Target, DNA polymerase-3 subunit epsilon from Heliobacteriaceae: MDFVAIDFETANSYRNSACAVGITIVKNGQIEASHAWLIRPPKLYFQFTFIHGITIDDVRHQPTFGDLWPTLLPYLQGQILAAHNVSFDKSVLAATLAYYQLPPLAASWLCTVELSRKAWPDLHNHKLNTVAEYLGVNLNHHEARSDSIAAAQIVLHAGRQSKSITIQDIIAKHDLTRYLMNYPEIS

Starting minibinder, 63 residues: DLKDKLIDIYDRFKEAFADPGSKDGDKELEKVMEEMKELAKKNPDSEEAKDLLQFIKDWRDKL

The two are predicted to dock like this:
């Protein structure tokens, strides 16, 4: 079971305003590595510091997403990408790539909100912190690396609970095939 | 406090936004929007409440 979990934090309401990204790399059903980067967004205008703690001063001298992309792309290319709300992270990635005139990433996405709703339907809600607490996963919520680890753990726990070996097994056993058809084909 | 309520609304919005067009997701999205509007109305001087309300409106309108 191989995939990469990804989490973005955004500075403001513009979709291209990524100010942090975290990734967690899973190989053979185990977390191999986790990374996080601060990002200088297109505009130094911050509306959500109260959520994630990131300020203008934290990112003023950081690379832009365009600068970071050659470092990120090798981790993501050819991988299944997991995110806790794919609609959010997919749109952020697409918008920031477009802003820097970079080609879109062809990737297959797995939404851990949808997966957790199927795997644990009796939970009060399926916010990342609710699911992480249920699974006993430590979480520093709204910190990009920690959030990406939690998203990876959701996939791994759902996989173990359903005795799945592959992401396709997870999709089939959790009735997620409809949502996969809305994502780019897995290469 | 207000900060904690705003963070909860942000998290609930992101969960509801994950499955747009579903009966349950649309219902939760409507509830979240109503709660956010009331919270902003009760806290007219809060920049954070204004920013979050605008974010939710902007992202919902793109659905």
């Amino acid at each position: 079971m191989d995939f990469v979990a990804i989490d973005f934090e955004t500075a403001n309401s513009y979709r291209n305003s990524a100010c942090a990204v975290g990734i967690t790399i899973v190989k053979n059903g185990q977390i191999e590595a986790s990374h996080a980067w601060l990002i200088r967004p297109p505009k130094l205008y911050f509306q959500f510091t109260f959520i994630h703690g990131i300020t203008i001063d934290d990112v003023r001298h950081q690379p832009t997403f365009g600068d970071l992309w050659p470092t990120l792309l090798p981790y993501l290319q050819g991988q299944i990408l997991a995110a806790h709300n794919v609609s959010f992270d997919k749109s952020v990635l697409a918008a920031t790539l477009a802003y820097y005139q970079l080609p879109p990433l062809a990737a297959s996405w797995l939404c851990t909100v949808e997966l957790s709703r199927k795997a644990w339907p009796d939970l009060h809600n399926h916010k990342l912190n609710t699911v992480a607490e249920y699974l006993g996963v430590n979480l520093n919520h709204h910190e990009a690396r920690s959030d990406s680890i939690a998203a990876a753990q959701i996939v791994l726990h759902a996989g173990r609970q359903s005795k799945s070996i592959t992401i396709q097994d997870i999709i089939a056993k959790h009735d997620l095939t409809r949502y996969l058809m809305n994502y780019p084909e897995i290469s | 406090d207000l900060k904690d309520k705003l963070i909860d609304i942000y998290d609930r919005f992101k969960e509801a936004f994950a499955d747009p067009g579903s009966k349950d997701g649309d219902k939760e999205l409507e509830k979240v929007m109503e709660e956010m509007k009331e919270l902003a109305k009760k806290n007219p001087d809060s920049e954070e409440a204004k920013d979050l309300l605008q974010f939710i409106k902007d992202w919902r309108d793109k659905l």

The site combines a hydrophobic stretch of the target (Phe48, Phe50, Ile51, Phe88) with polar loops (Ser13, Gln47, Asn85, His142) and a basic patch (Arg117, Lys127). The binder meets it with helices 1 and 3. All structures and outcomes here are computed, and none has been checked by experiment. Each trial modifies the parent, the best design so far.

Trial 1 is Q54E, in helix 3, where Gln54 has no lasting contact with the target. Predicted affinity is higher. Glu54 hydrogen-bonds to target Gln47, probably because a carboxylate is a stronger acceptor than an amide. The swap enters the parent.

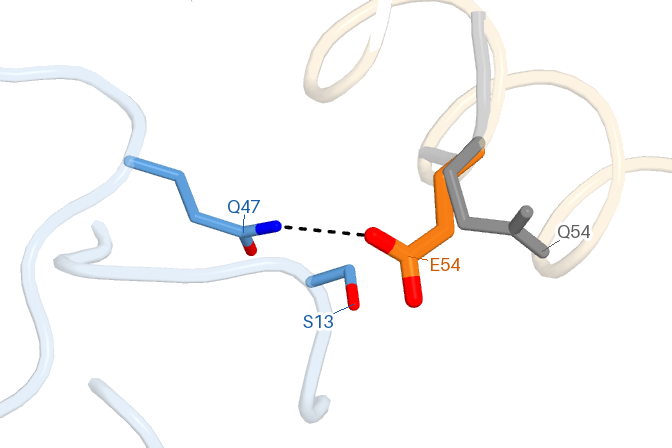
Q54E near target Ser13 and Gln47, with the old side chain gray, the new one orange and target residues blue. Dashes in these pictures mark polar contacts in a single prediction; the discussion ignores those that don't recur across predictions.

Trial 2 pairs K14E and E15R in helix 1. Lys14 lies against target Phe88, and its backbone bonds to Asn85. Glu15 forms a salt bridge with target Arg117 and hydrogen-bonds to the backbone of His126 and Lys127. The variant underperforms badly in silico and cannot be placed reliably. Arginine may be repelled by the basic patch, though reversing the charge at 14 could matter as much. Neither swap is kept.

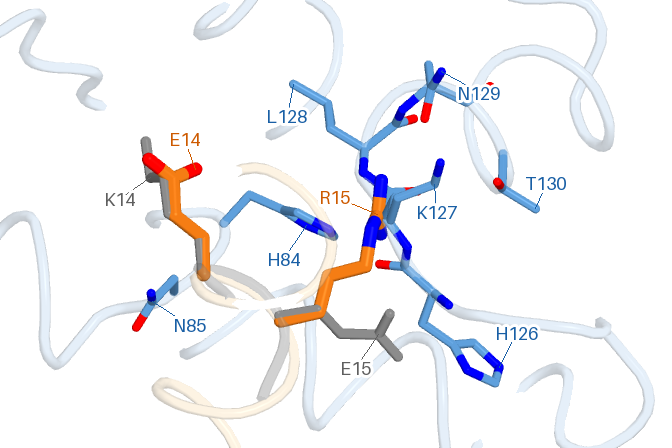
K14E and E15R overlaid on the parent's pose, near target Asn85, His126 and Lys127.

Trial 3, E48D, shortens a helix 3 residue that rests against target Phe50. Predicted affinity is essentially unchanged. Asp48 still reaches the ring, so the extra methylene seems dispensable. The parent stays.

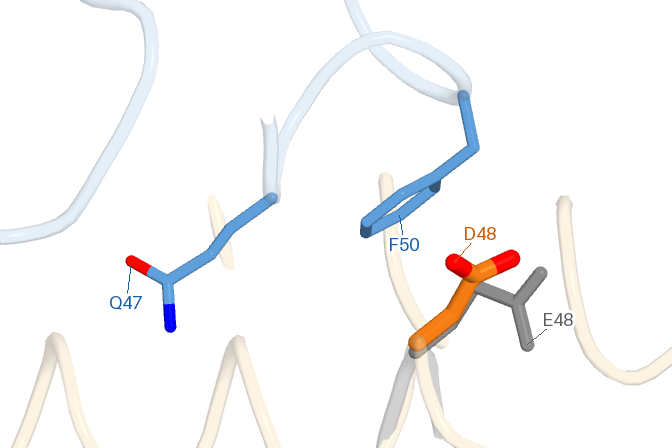
E48D beside target Gln47 and Phe50.

Trial 4 combines A18W and L52Y. Ala18 sits against target Asn85 and Val113, with a backbone bond to Tyr179, while Leu52 only grazes target Phe48. Predicted affinity is far lower, and no dependable binding mode emerges. Either aromatic ring could be too large for its space, and both are dropped.

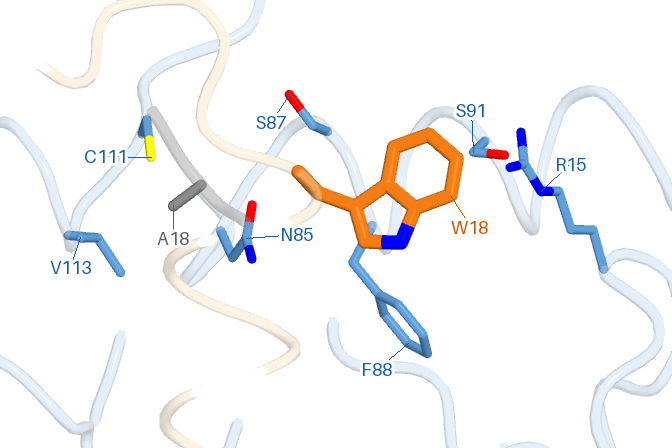
A18W among target Asn85, Ser87, Phe88 and Val113.

Trial 5 makes L6A and E15A. Leu6 contacts target Phe50, and Glu15 engages target Arg117 and the His126 loop. This design underperforms in silico. Ala6 still touches Phe50. Ala15 keeps a backbone bond to Arg117 and touches Lys127, but loses the salt bridge and the bonds to the loop. Less buried surface at either position may explain the drop. The parent is retained.

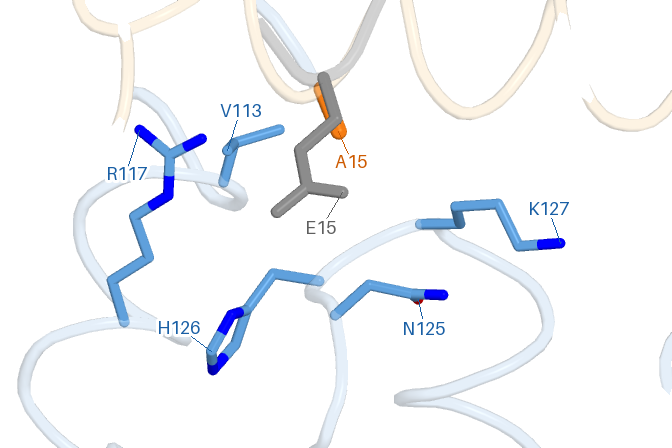
E15A near target Arg117, His126 and Lys127.

Trial 6 brings D11L and A18G. Asp11 hydrogen-bonds to target His141 and His142 and lies beside Lys127; Ala18 contacts target Asn85 and Val113. Predicted affinity comes out lower. Leu11 touches the same neighbours but cannot hydrogen-bond through its side chain, and Gly18 merely brushes target Ser87. Lost polar bonds, or a helix loosened by glycine, could be responsible. Both are discarded.

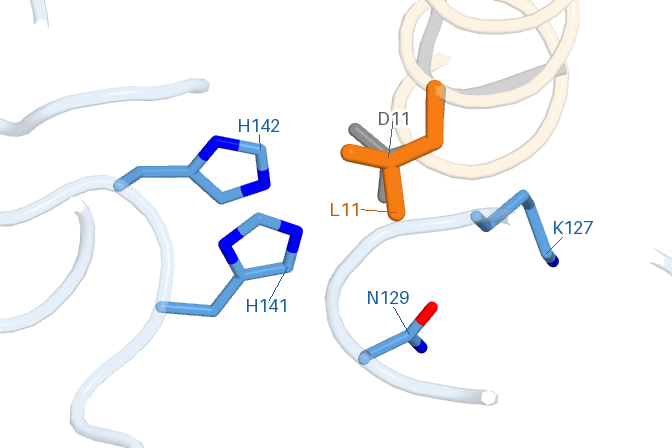
D11L facing target Lys127, His141 and His142.

Trial 7 joins A18N with D58K. Ala18 is still against target Asn85 and Val113, and Asp58 in helix 3 scarcely reaches target Ser13. The pair outperforms the parent in silico. Asn18 makes a backbone hydrogen bond to target Ser87, while Lys58 leans on Ser13 and hydrogen-bonds to it. Binder Trp59 also gains a backbone bond to target Arg15. Lysine's reach and asparagine's compact polarity both plausibly help, and the two carry forward together.

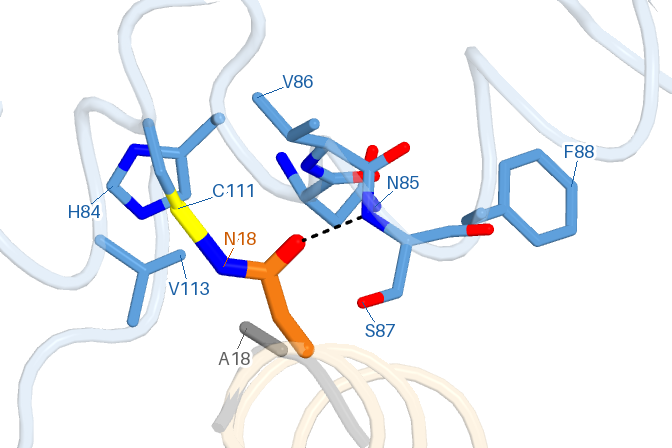
A18N near target Asn85, Val86, Ser87 and Val113.

Trial 8 tests K3R and F17Y, both in helix 1. Lys3 makes glancing contact with target Phe50, and Phe17 lies against target Ser87 and Phe88. In silico, the variant is level with the parent. Arg3 settles against Phe50. Tyr17 stays by Ser87, hydrogen-bonds to target Arg15 and adds a backbone bond to Asn85, but leaves Phe88. Gains and losses may cancel. The parent stands.

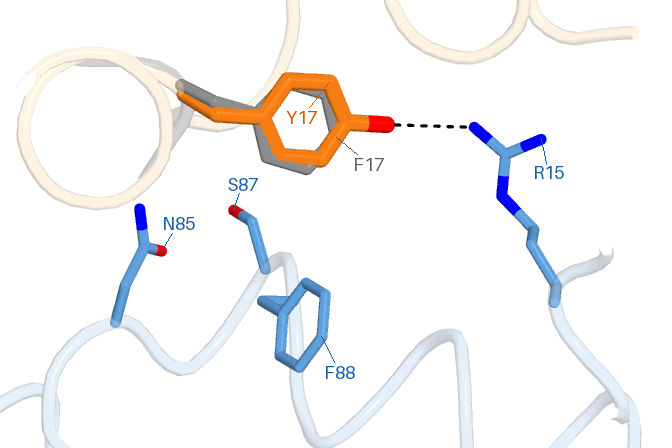
F17Y with target Arg15, Asn85, Ser87 and Phe88.

Trial 9 is E48I with F55E. Glu48 touches target Phe50, and Phe55 nestles among target Ser13, Phe48 and Phe88. Predicted affinity falls steeply, and the binder's position becomes uncertain. Putting a charge in place of a ring between aromatic neighbours is the likelier cause, although Ile48 may contribute. Neither swap survives.

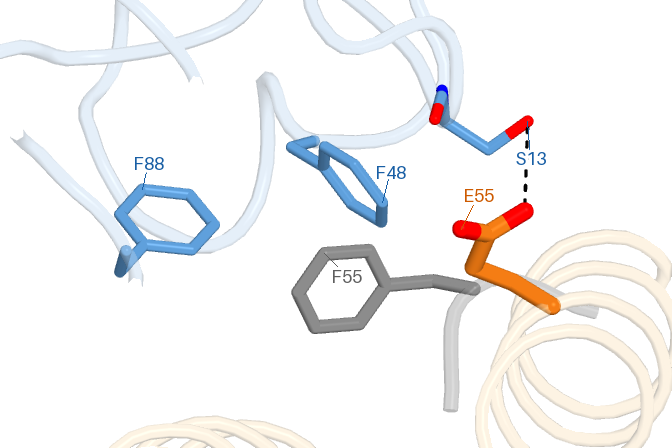
F55E among target Ser13, Phe48 and Phe88.

Trial 10 makes Y10W, D11H, N18L and F55Y. On the target, Tyr10 contacts Ile51 and His142, Asp11 bonds to His141 and His142, Asn18 has its backbone bond to Ser87, and Phe55 meets Ser13, Phe48 and Phe88. The design heavily underperforms in silico, with no trustworthy placement. Added bulk or disrupted polar bonds could be the cause, but no single swap can be blamed. The set is dropped.

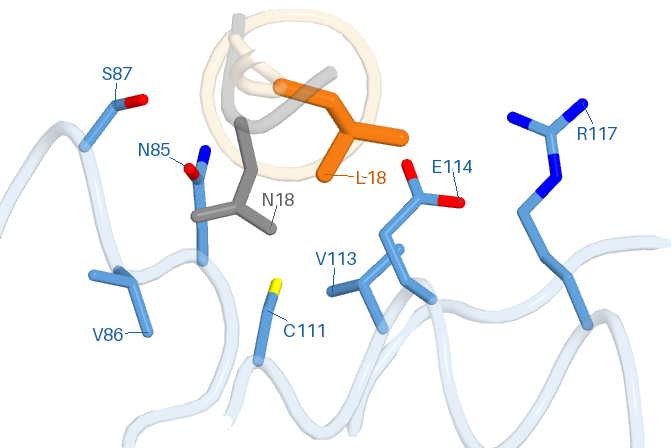
N18L near target Asn85, Ser87 and Val113.

Trial 11 combines E15Q, E48D, L52V and K62A. Glu15 bridges to target Arg117 and bonds to the His126 loop. Glu48 contacts target Phe50, Leu52 skims target Phe48, and Lys62 has no stable partner. Predicted affinity is higher. Gln15 lies against target Val113 and Arg117, Asp48 and Val52 both touch Phe50, and Ala62 faintly contacts target Arg15 and Ile186. Binder Trp59 now reaches target Ser91, while Asn18 loses its bond to Ser87. Better packing may be the reason, and the salt bridge at 15 appears expendable in this combination. All four pass into the parent, with the credit unassigned.

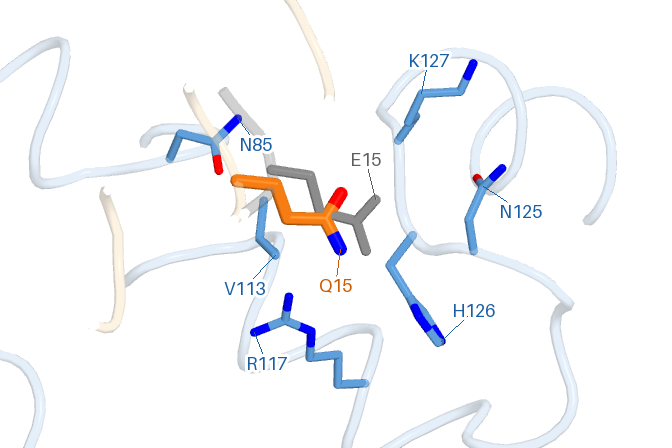
E15Q near target Val113, Arg117 and His126.

Trial 12 pairs D8P and E54S. Asp8 forms a salt bridge with target Lys127, and Glu54 now hydrogen-bonds to target Ser13 and Gln47. Predicted affinity is much lower. Pro8 hardly meets Lys127 and may distort helix 1, while Ser54 seems too short to hold its partners. Both swaps remove polar links, and neither is kept.

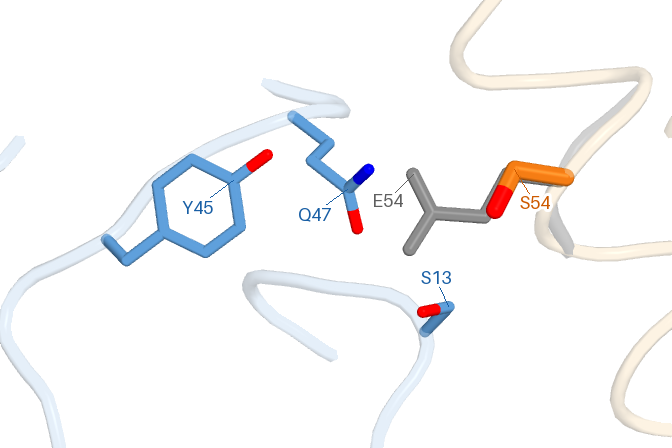
E54S near target Ser13, Tyr45 and Gln47.

Trial 13 makes F17Y and P20A. Phe17 rests on target Ser87, and Pro20, in the loop after helix 1, has no persistent target contact. This variant outperforms in silico. Tyr17 hydrogen-bonds to target Arg15 and keeps Ser87, while Ala20 stays clear of the target. Binder Asp19 gains a salt bridge to target Arg117, and binder Tyr10 and Gln15 pick up target Phe48 and Asn85, respectively. F17Y brought no gain alongside K3R, so a more flexible loop or the changed parent may matter here. Both swaps are adopted.

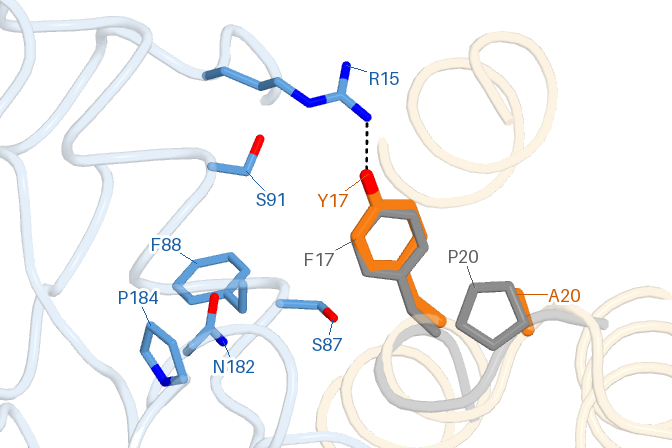
F17Y and P20A with target Arg15, Ser87, Phe88 and Ser91.

Trial 14 is L6M alone, at a leucine that contacts target Phe50. Predicted affinity drops sharply, and the complex has no reliable arrangement. Leucine's branched shape may suit the ring or support the helix bundle better, but the contacts do not explain so large an effect. Leu6 stays.

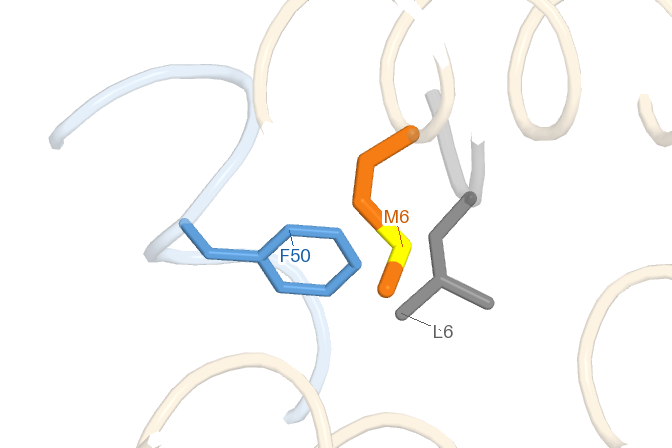
L6M beside target Phe50.

Trial 15 tries D51N and E54Q. Asp51 hydrogen-bonds to target Gln47, and Glu54 to both Gln47 and Ser13. Predicted affinity holds about steady. Asn51 keeps Gln47 and adds a bond to its backbone, while Gln54 keeps Gln47 but loses Ser13. The added bond may offset the lost one. The parent is unchanged.

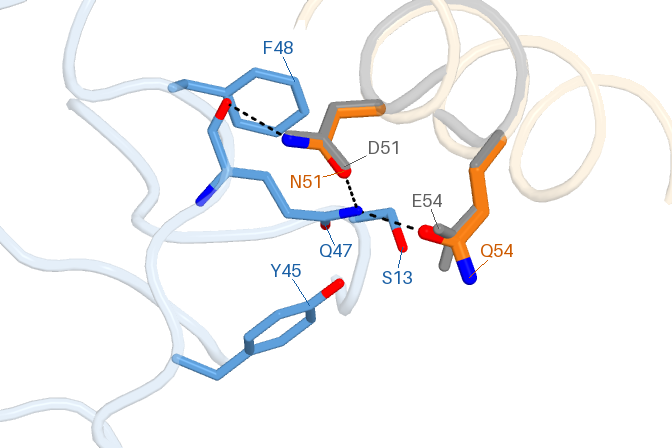
D51N and E54Q near target Ser13 and Gln47.

The best design is the one from trial 13, with predicted affinity far above the start and a confidently modelled interface. It carries E15Q, F17Y, A18N, P20A, E48D, L52V, Q54E, D58K and K62A.

Final sequence: DLKDKLIDIYDRFKQAYNDAGSKDGDKELEKVMEEMKELAKKNPDSEDAKDVLEFIKKWRDAL

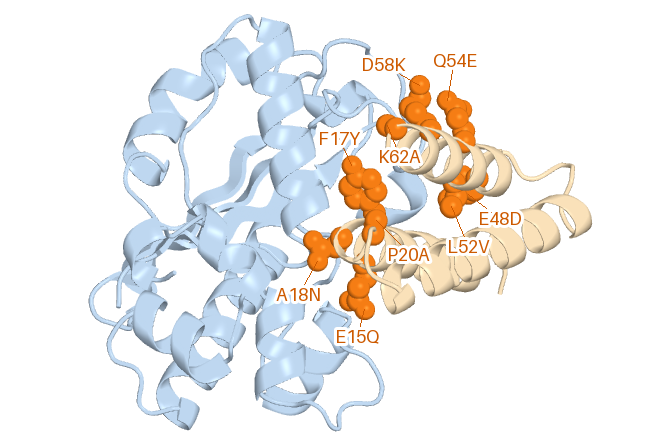
The final complex, with the target pale blue, the binder pale orange and side chains that differ from the start as orange spheres.

The predictions favor a binder that covers the target's hydrophobic stretch closely. Binder Leu6, Ile7 and Val52 meet target Phe50, binder Tyr10 spans target Phe48, Ile51 and His142, and binder Phe55 and Trp59 flank target Phe88. Around this core they favor polar side chains: Asp8 for target Lys127, Asp11 for His142, Gln15 for the His126 backbone, Tyr17 for Arg15, Asn18 for Ser87 and Asp19 for Arg117. On helix 3, they favor hydrogen-bonding residues at 51 and 54 for target Gln47, with Lys58 reaching Ser13. Either acid serves at binder position 48.

The clearest thing to avoid is methionine at binder position 6. On evidence from combined swaps only, the predictions also disfavor reversed charges at 14 and 15, a charge at 55, large hydrophobic residues or glycine at 18, replacing Asp11, proline at 8 and a short side chain at 54.